Interviewer: The target is glucose-1-phosphate thymidylyltransferase from Nitrososphaerota, possibly just one domain of it: MKTGSKIEGPVIIGDNCLIDSETYVGPNTSIGENSKLSKCNVANSIIMSNCVIDCHLNIRDSIISFNSQINSKKSDSESKLFLLGEGTKISL

The starting design is a 94-residue minibinder: GEEEEESKLAETFIKLLVKFVKAYGKDEKAEDKFLKEFAKMMNAPAEAFIEAANKILREMGLEPVDSKAVSETEDSFGKFLKRLIEALRKYFFN

Here is the predicted structure of the unmutated complex.
């Protein structure tokens, strides 16, 4: 169970998702089943199944297809737009 | 209530889909897979998405997409989404 995460609807979160305590999920966002979001801000975006997003980024207006991974240790407050195909792995 | 939230969500997601097709609509196979998974994630009636899509198509000056086959199987909503994407691709790319 994750406390401290913030979810501001309307959102759709699929089964078995993990929304970490440092994560914000904002309005108009869909997160597919079995996805994990950590330390990120996401709004107005579609994240599909089996994605792992562990980044210190502000993700907006994005579509992230299945089995994609975004890892970043760099922090950046500017909004980022990601349009990723299936199985994309990004390490920043 | 819940119906109003479902309509707003459906409309927003259709607008995102329109932007995605405009930007990347030439990769038809990736989009089909995305939309089928997207439809499975939604915990809302397909009708809200159909209404939102046809509203947005009308605002763009386009004919609505035929939805009569949507009621019977999970594959029917996928066919609606495919027709929607094809109409959008034609609009943006000819």
């Amino acid at each position: 169970m994750k406390t401290g995460s913030k979810i501001e609807g309307p959102v759709i979160i699929g089964d078995n998702c993990l929304i970490d305590s440092e994560t914000y999920v904002g309005p108009n966002t869909s997160i597919g089943e079995n996805s994990k979001l950590s330390k990120c801000n996401v709004a107005n975006s579609i994240i599909m199944s089996n994605c792992v997003i562990d980044c210190h980024l502000n993700i907006r207006d994005s579509i992230i297809s299945f089995n994609s991974q975004i890892n970043s240790k760099k922090s950046d407050s500017e909004s980022k737009l990601f349009l990723l195909g299936e199985g994309t792995k990004i390490s920043l | 209530g819940e119906e109003e939230e479902e309509s707003k969500l459906a409309e927003t997601f259709i607008k995102l889909l329109v932007k995605f097709v405009k930007a990347y609509g030439k990769d038809e196979k990736a989009e089909d897979k995305f939309l089928k998974e997207f439809a499975k994630m939604m915990n809302a009636p397909a009708e809200a998405f159909i209404e939102a899509a046809n509203k947005i198509l009308r605002e763009m000056g386009l004919e609505p997409v035929d939805s009569k086959a949507v009621s019977e199987t999970e594959d029917s909503f996928g066919k609606f989404l495919k027709r929607l994407i094809e109409a959008l691709r034609k609009y943006f790319f000819n």

Where do they meet?

Designer: The binder's first two helices lie against target strands and their adjoining loops. The strands present Ile46, Ile63 and Leu83, beside the polar Thr29 and Ser30, while the loops supply Asn28, Met48, Phe66 and Glu86. All structures and binding outcomes here are computed, and none is measured. Each mutant is compared with the baseline, the best design so far.

Interviewer: What happens with Phe20 to Ile? The binder's ring, on helix 1, rests against the target's Ile63.

Designer: The mutant is predicted to bind more weakly, and the baseline stays. No reliable binding arrangement emerges, so its contacts are unknown. Perhaps the shorter isoleucine cannot span the gap that the ring fills.

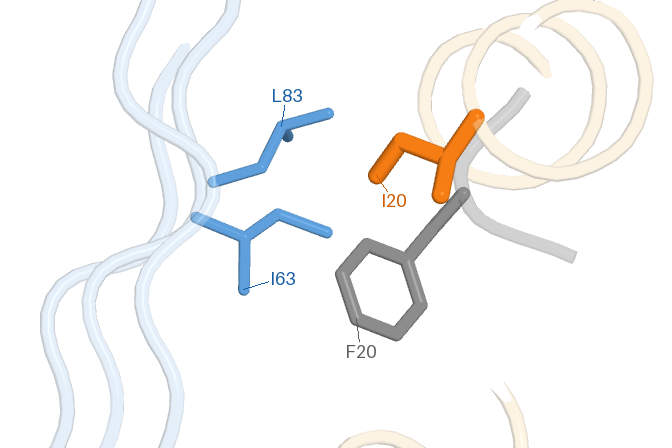
Phe20 to Ile near Ile63 and Leu83, with the old side chain gray, the new one orange and target residues blue. These views use one predicted model apiece and draw its polar contacts as dashes; the text follows the consensus of the predictions, so the two can differ.

Interviewer: Leu9, on the same helix, lies against the target's Asn28. What about Leu9 to Asp?

Designer: Predicted binding is weaker, so leucine stays. The complex is too uncertain to read, but a charge in a partly covered spot would probably pay a price for shedding water.

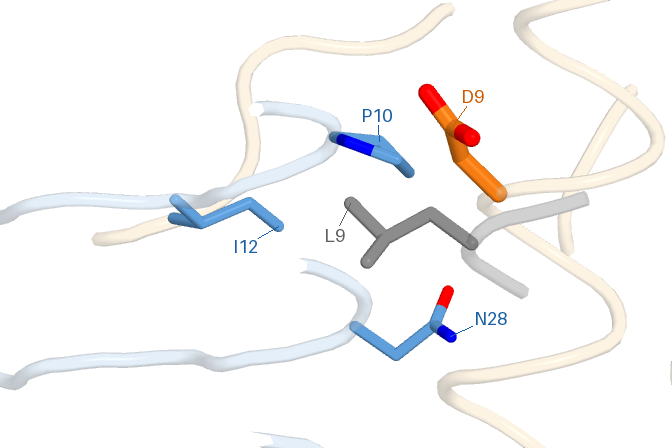
Leu9 to Asp, with the target's Pro10, Ile12 and Asn28.

Interviewer: On helix 2, Phe34 contacts the target's Met48. How does Phe34 to Lys fare?

Designer: It is predicted to bind more weakly and is dropped. Its placement on the target is unclear. Methionine pairs well with aromatic rings, and a flexible, charged chain is presumably a poor substitute.

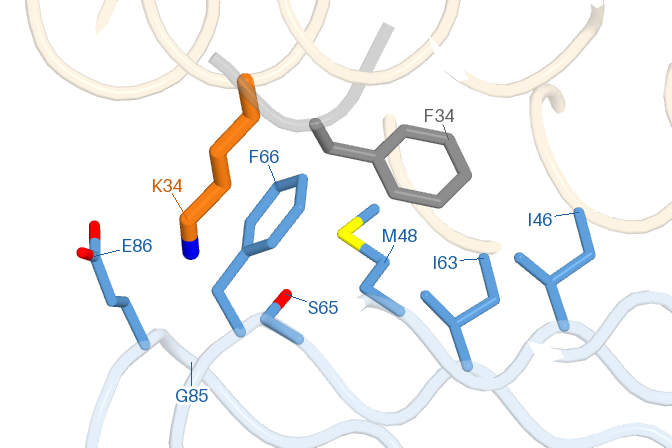
Phe34 to Lys among target residues including Met48, Ile63 and Phe66.

Interviewer: The binder's Glu37 touches the target's Met48 and Phe66, and sits near the like charge of the target's Glu33. What does Glu37 to Arg do?

Designer: It weakens predicted binding, so glutamate remains. There is no trustworthy structure to explain why. Reversing the charge could relieve repulsion, but arginine's bulk may cost more than that gains.

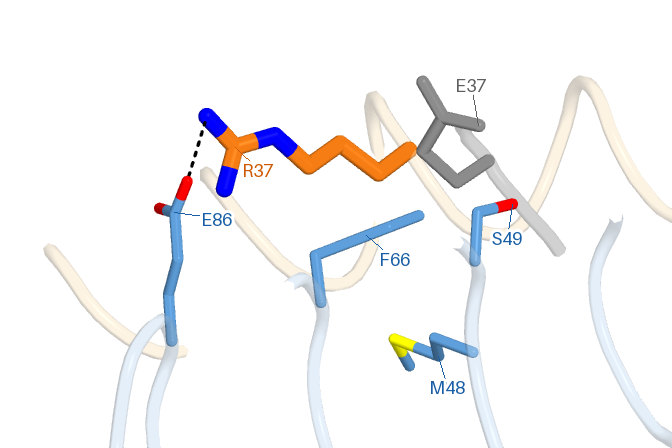
Glu37 to Arg, with the target's Met48, Ser49, Phe66 and Glu86.

Interviewer: Back at the ring that meets the target's Met48, what about Phe34 to Tyr?

Designer: This mutant is also predicted to bind more weakly, with no dependable placement, and Phe34 stays. Tyrosine and lysine both end in polar groups, which suggests this spot prefers a wholly nonpolar side chain.

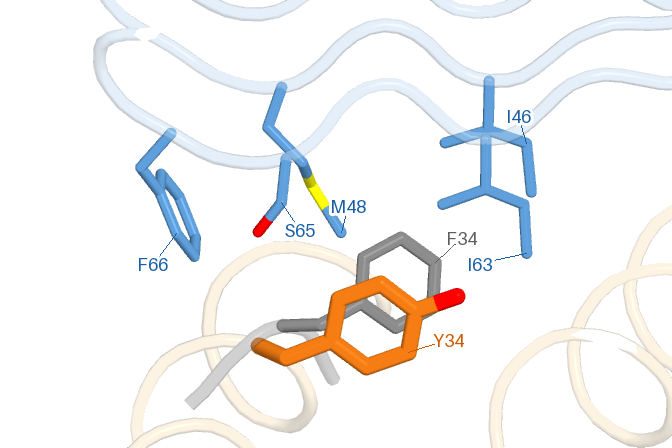
Phe34 to Tyr beside target residues including Ile46, Met48 and Ile63.

Interviewer: Leu16, on helix 1, sits against the target's Ser45, Ile46 and Asp61. And Leu16 to Ile?

Designer: Weaker binding is predicted, and the mutation is discarded. The complex is again uncertain. Isoleucine matches leucine in size but branches nearer the backbone, so shape and reach probably matter here.

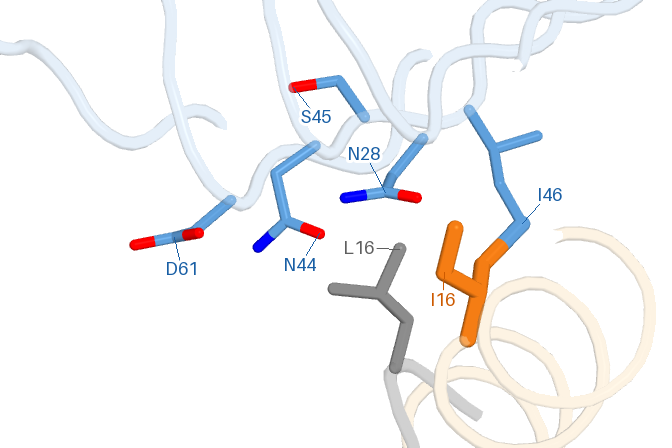
Leu16 to Ile near the target's Ser45, Ile46 and Asp61.

Interviewer: Glu47, on the binder's helix 3, has no lasting contact with the target. What comes of Glu47 to Lys?

Designer: The mutant is predicted to bind more tightly and becomes the baseline. Lysine makes no lasting contact either, so the interface doesn't explain the gain. A shift in the binder's charge balance is one possibility.

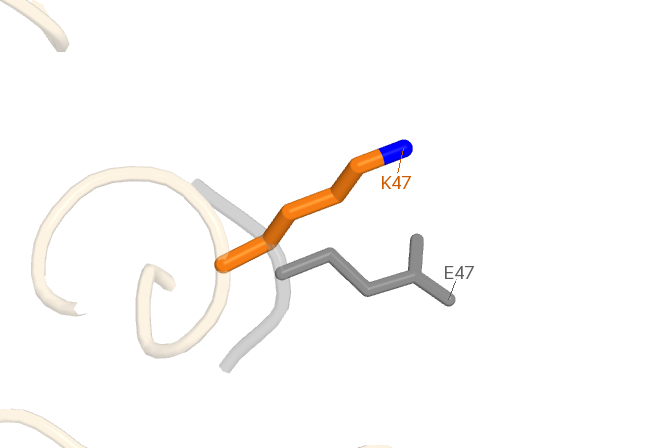
Glu47 to Lys, with no target residue close enough to draw.

Interviewer: Phe13, on helix 1, covers the target's Asn28, Thr29, Ser30 and Ile46. How about Phe13 to His?

Designer: Predicted binding tightens, and the mutation joins Lys47 in the baseline. Histidine gives up Asn28, keeps the other contacts and forms a hydrogen bond to Ser30. The binder's Leu9 also reaches the target's Val11. A ring with polar nitrogens probably suits this partly polar patch, since it can both pack and pair with the serine hydroxyl.

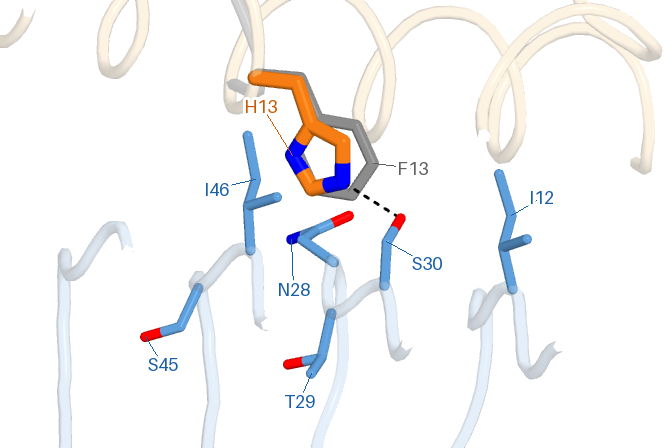
Phe13 to His, with target residues including Thr29, Ser30 and Ile46.

Interviewer: Early in helix 1, Glu5 leans on the target's Pro10. What follows from Glu5 to Lys?

Designer: Predicted binding is about the same, so the baseline stands. Lysine also leans on Pro10, probably through the carbon stretch that both side chains share.

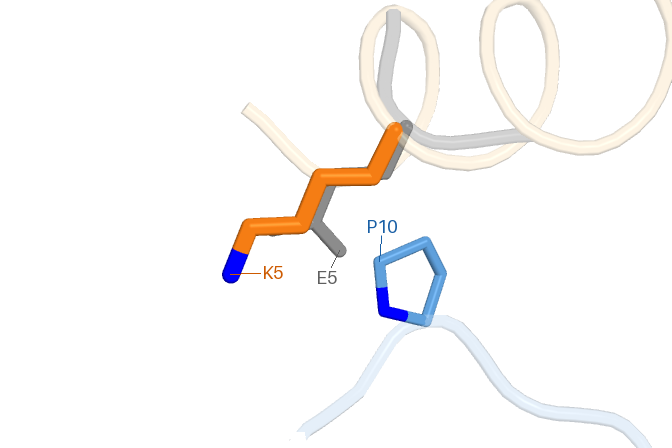
Glu5 to Lys beside the target's Pro10.

Interviewer: Nearby Ser7 makes no regular contact with the target. And Ser7 to Lys?

Designer: The prediction hardly moves, and serine is kept. Lysine stays clear of the target too. Elsewhere, the binder's Leu9 gains a backbone hydrogen bond with the target's Asn28, and the binder's Met41 trades the target's Gly32 for Ile46, with no evident net benefit.

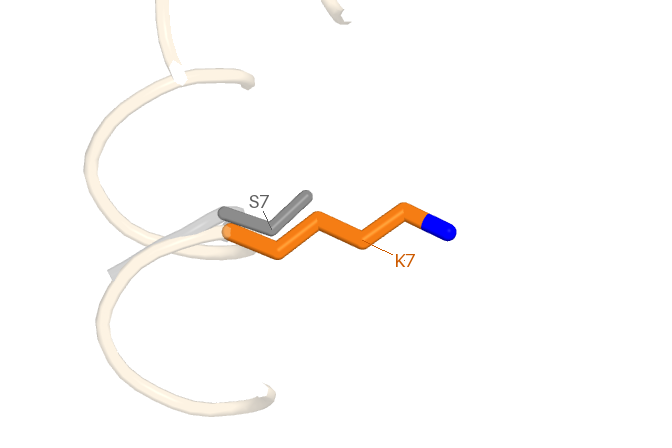
Ser7 to Lys, with no target residue near enough to show.

Interviewer: The binder's Lys8 only grazes the target's Asn28. What does Lys8 to Arg give?

Designer: It is predicted to bind about as tightly, and isn't adopted. Arginine grazes Asn28 in turn, although the binder's Tyr24 picks up the target's Leu84. Exchanging long, positive side chains at the rim probably changes little.

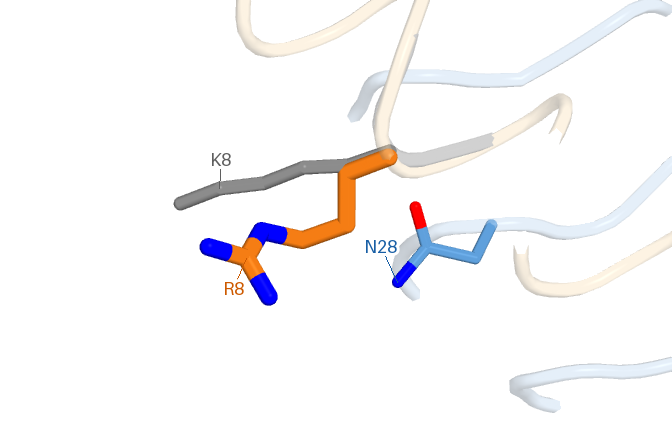
Lys8 to Arg near the target's Asn28.

Interviewer: Returning to the glutamate against the target's Pro10, what about Glu5 to Arg?

Designer: Predicted binding is essentially unchanged, so Glu5 remains. Arginine keeps the proline contact. With glutamate, lysine and arginine all comparable, this position seems indifferent to the sign of the charge.

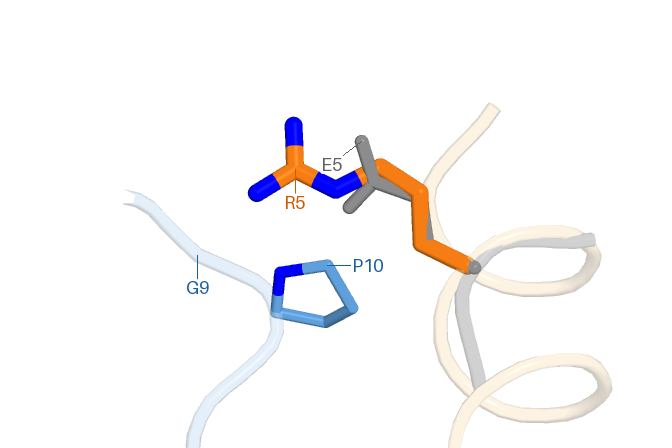
Glu5 to Arg, with the target's Gly9 and Pro10.

Interviewer: In this baseline, Leu16 contacts the target's Ser45, Ile46, Asp61 and Ile63. How does Leu16 to Gly fare?

Designer: It is predicted to bind far more weakly, and leucine stays. Glycine barely reaches Ile46 and Ile63 and loses the rest. It likely leaves a hollow and may loosen the helix. Taken with the isoleucine mutant, this suggests a need for both leucine's bulk and its shape.

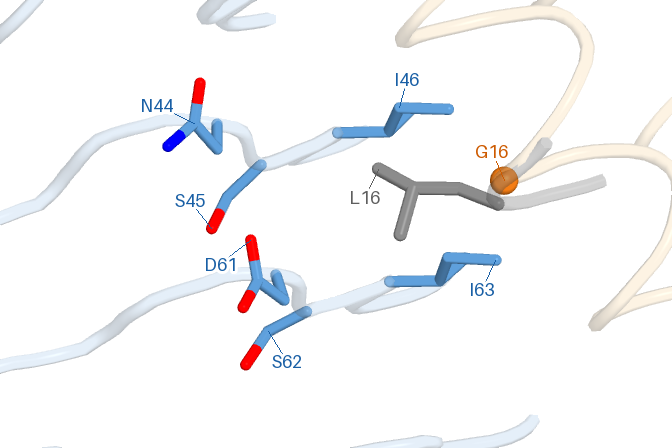
Leu16 to Gly among target residues including Ser45, Ile46, Asp61 and Ile63.

Interviewer: Met42, on helix 2, brushes the target's Ile12, Ser30 and Ile46. What about Met42 to Ile?

Designer: There is no clear change in predicted binding, so methionine is retained. Isoleucine brushes Ile12 and Ser30 but not Ile46, and the backbone hydrogen bond between the binder's Leu9 and the target's Asn28 appears again. Such marginal packing probably contributes little with either residue.

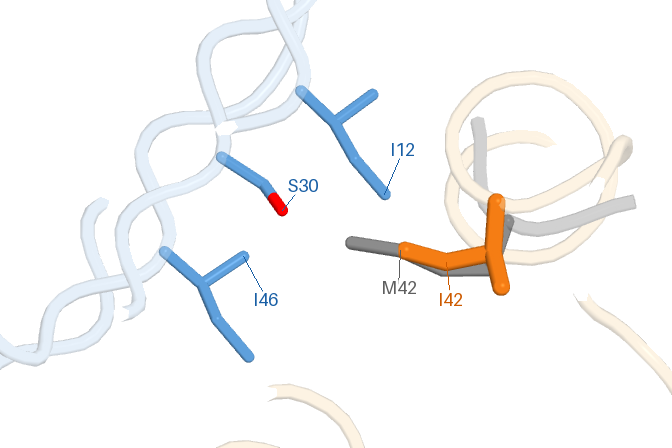
Met42 to Ile, with the target's Ile12, Ser30 and Ile46.

Interviewer: Glu6, on helix 1, has no persistent target contact. What happens with Glu6 to Leu?

Designer: Tighter binding is predicted, and Leu6 enters the baseline. Leucine only skims the target's Ile12, but on helix 2, Phe38 gains the target's Met48 and Met41 gains its Ile31. A nonpolar neighbour may suit Ile12 better, or the helices may settle more snugly. The light direct contact alone is a thin explanation.

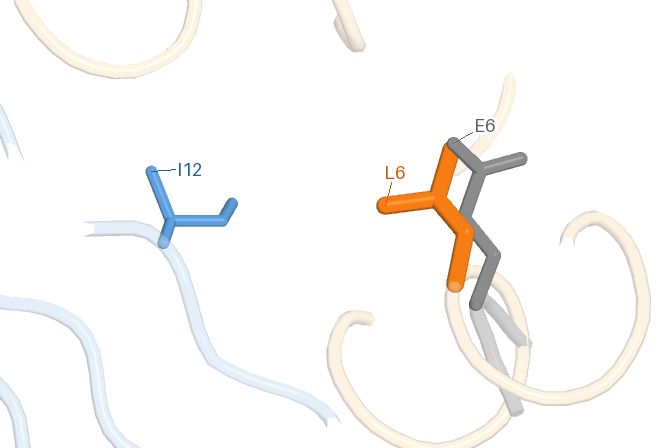
Glu6 to Leu near the target's Ile12.

Interviewer: The binder's Thr12 now touches the target's Asn28 and Asn44. And Thr12 to Gln?

Designer: The mutant is predicted to bind about equally well, and threonine stays. Glutamine holds on to Asn28 and loses Asn44, suggesting that this polar edge accommodates either side chain.

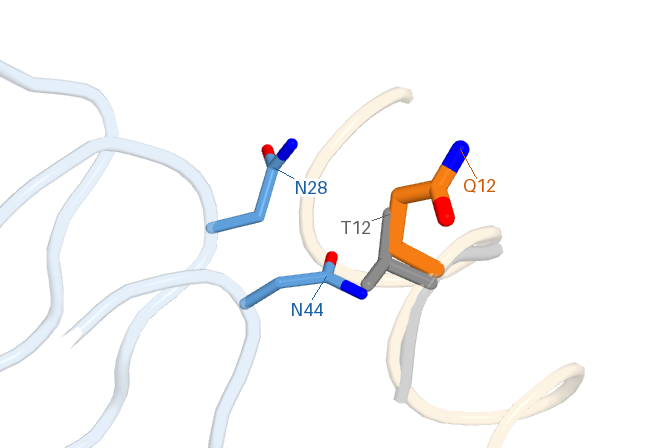
Thr12 to Gln, with the target's Asn28 and Asn44.

Interviewer: Phe38, on helix 2, rests on the target's Ile46 and Met48. What does Phe38 to Trp do?

Designer: Predicted binding weakens, so Phe38 is kept. Tryptophan retains both partners, while the binder's Met42 gains the target's Ile12 and the binder's Met41 loses the target's Ile31. The larger ring may nudge its neighbours out of their best fit.

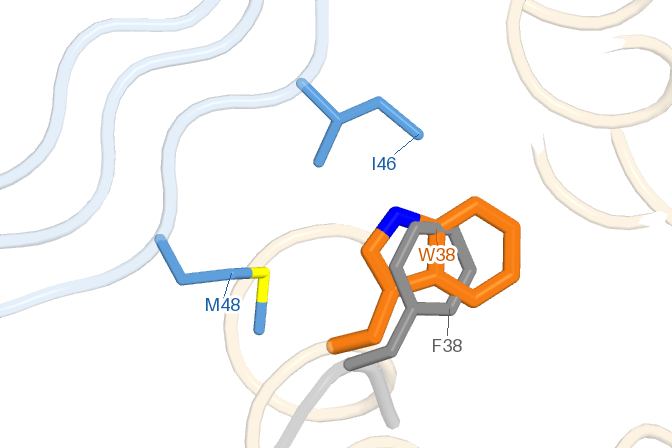
Phe38 to Trp beside the target's Ile46 and Met48.

Interviewer: Lys29, also on helix 2, has no stable contact with the target. What about Lys29 to Glu?

Designer: This mutant is predicted to bind more tightly and becomes the baseline. Glutamate forms no stable contact either, leaving the gain unexplained. It reverses charge in the opposite direction to Glu47 to Lys, so a simple preference for net charge cannot account for both.

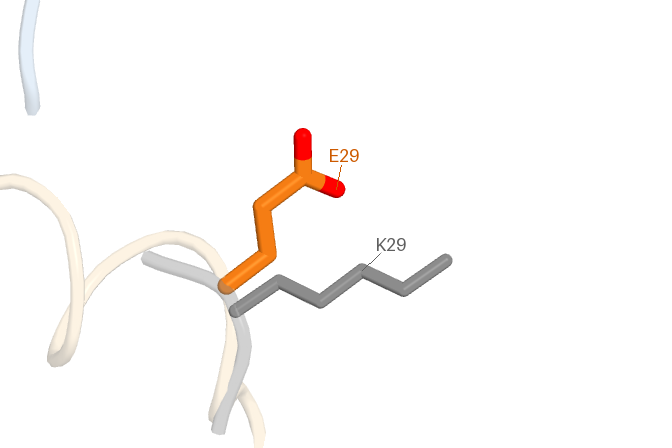
Lys29 to Glu, with no target residue within drawing range.

Interviewer: Which design comes out best overall?

Designer: The one combining Glu6 to Leu, Phe13 to His, Lys29 to Glu and Glu47 to Lys. It is predicted to bind far more tightly than the starting design, with a confidently modelled interface. Its sequence is: GEEEELSKLAETHIKLLVKFVKAYGKDEEAEDKFLKEFAKMMNAPAKAFIEAANKILREMGLEPVDSKAVSETEDSFGKFLKRLIEALRKYFFN

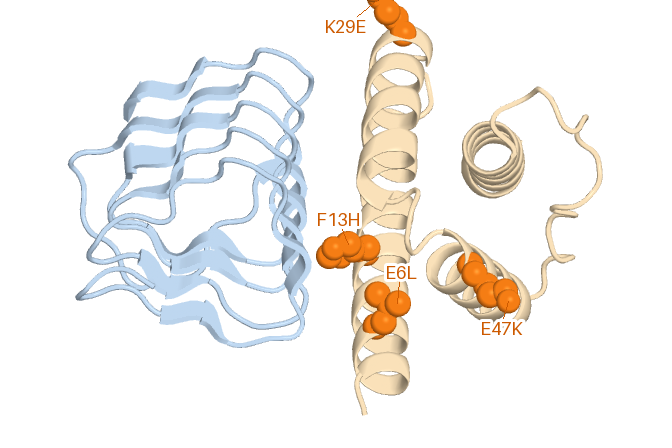
The whole final complex, with the target pale blue, the binder pale orange and the side chains that differ from the start as orange spheres.

Interviewer: So what does this target want from a binder?

Designer: The predictions favor a closely fitted nonpolar core. That means Leu16 over the target's Ile46 and Ile63, Phe20 on Ile63, Phe34 on Met48 and Ile63, and Phe38 on Ile46. Leu9 covers the target's Pro10, Val11, Ile12 and Asn28. At binder position 13, they favor histidine, which packs while hydrogen bonding to the target's Ser30. Glu37, against the target's Phe66, does better than arginine.

Other modelled contacts go untested by mutation. The binder's Tyr24 hydrogen bonds to the backbone of the target's Leu83, Lys33 forms a salt bridge with the target's Glu86, and Met41 lies across the target's Ser30, Ile31, Gly32 and Met48.

The predictions argue against charge or a hydroxyl at binder position 34, aspartate at 9, isoleucine at 16 or 20, a larger ring at 38 and, above all, glycine at 16. Positions 5, 7, 8, 12 and 42 tolerate the substitutions tried. Leu6, Glu29 and Lys47 are favored despite little or no target contact, so positions outside the core are worth exploring too.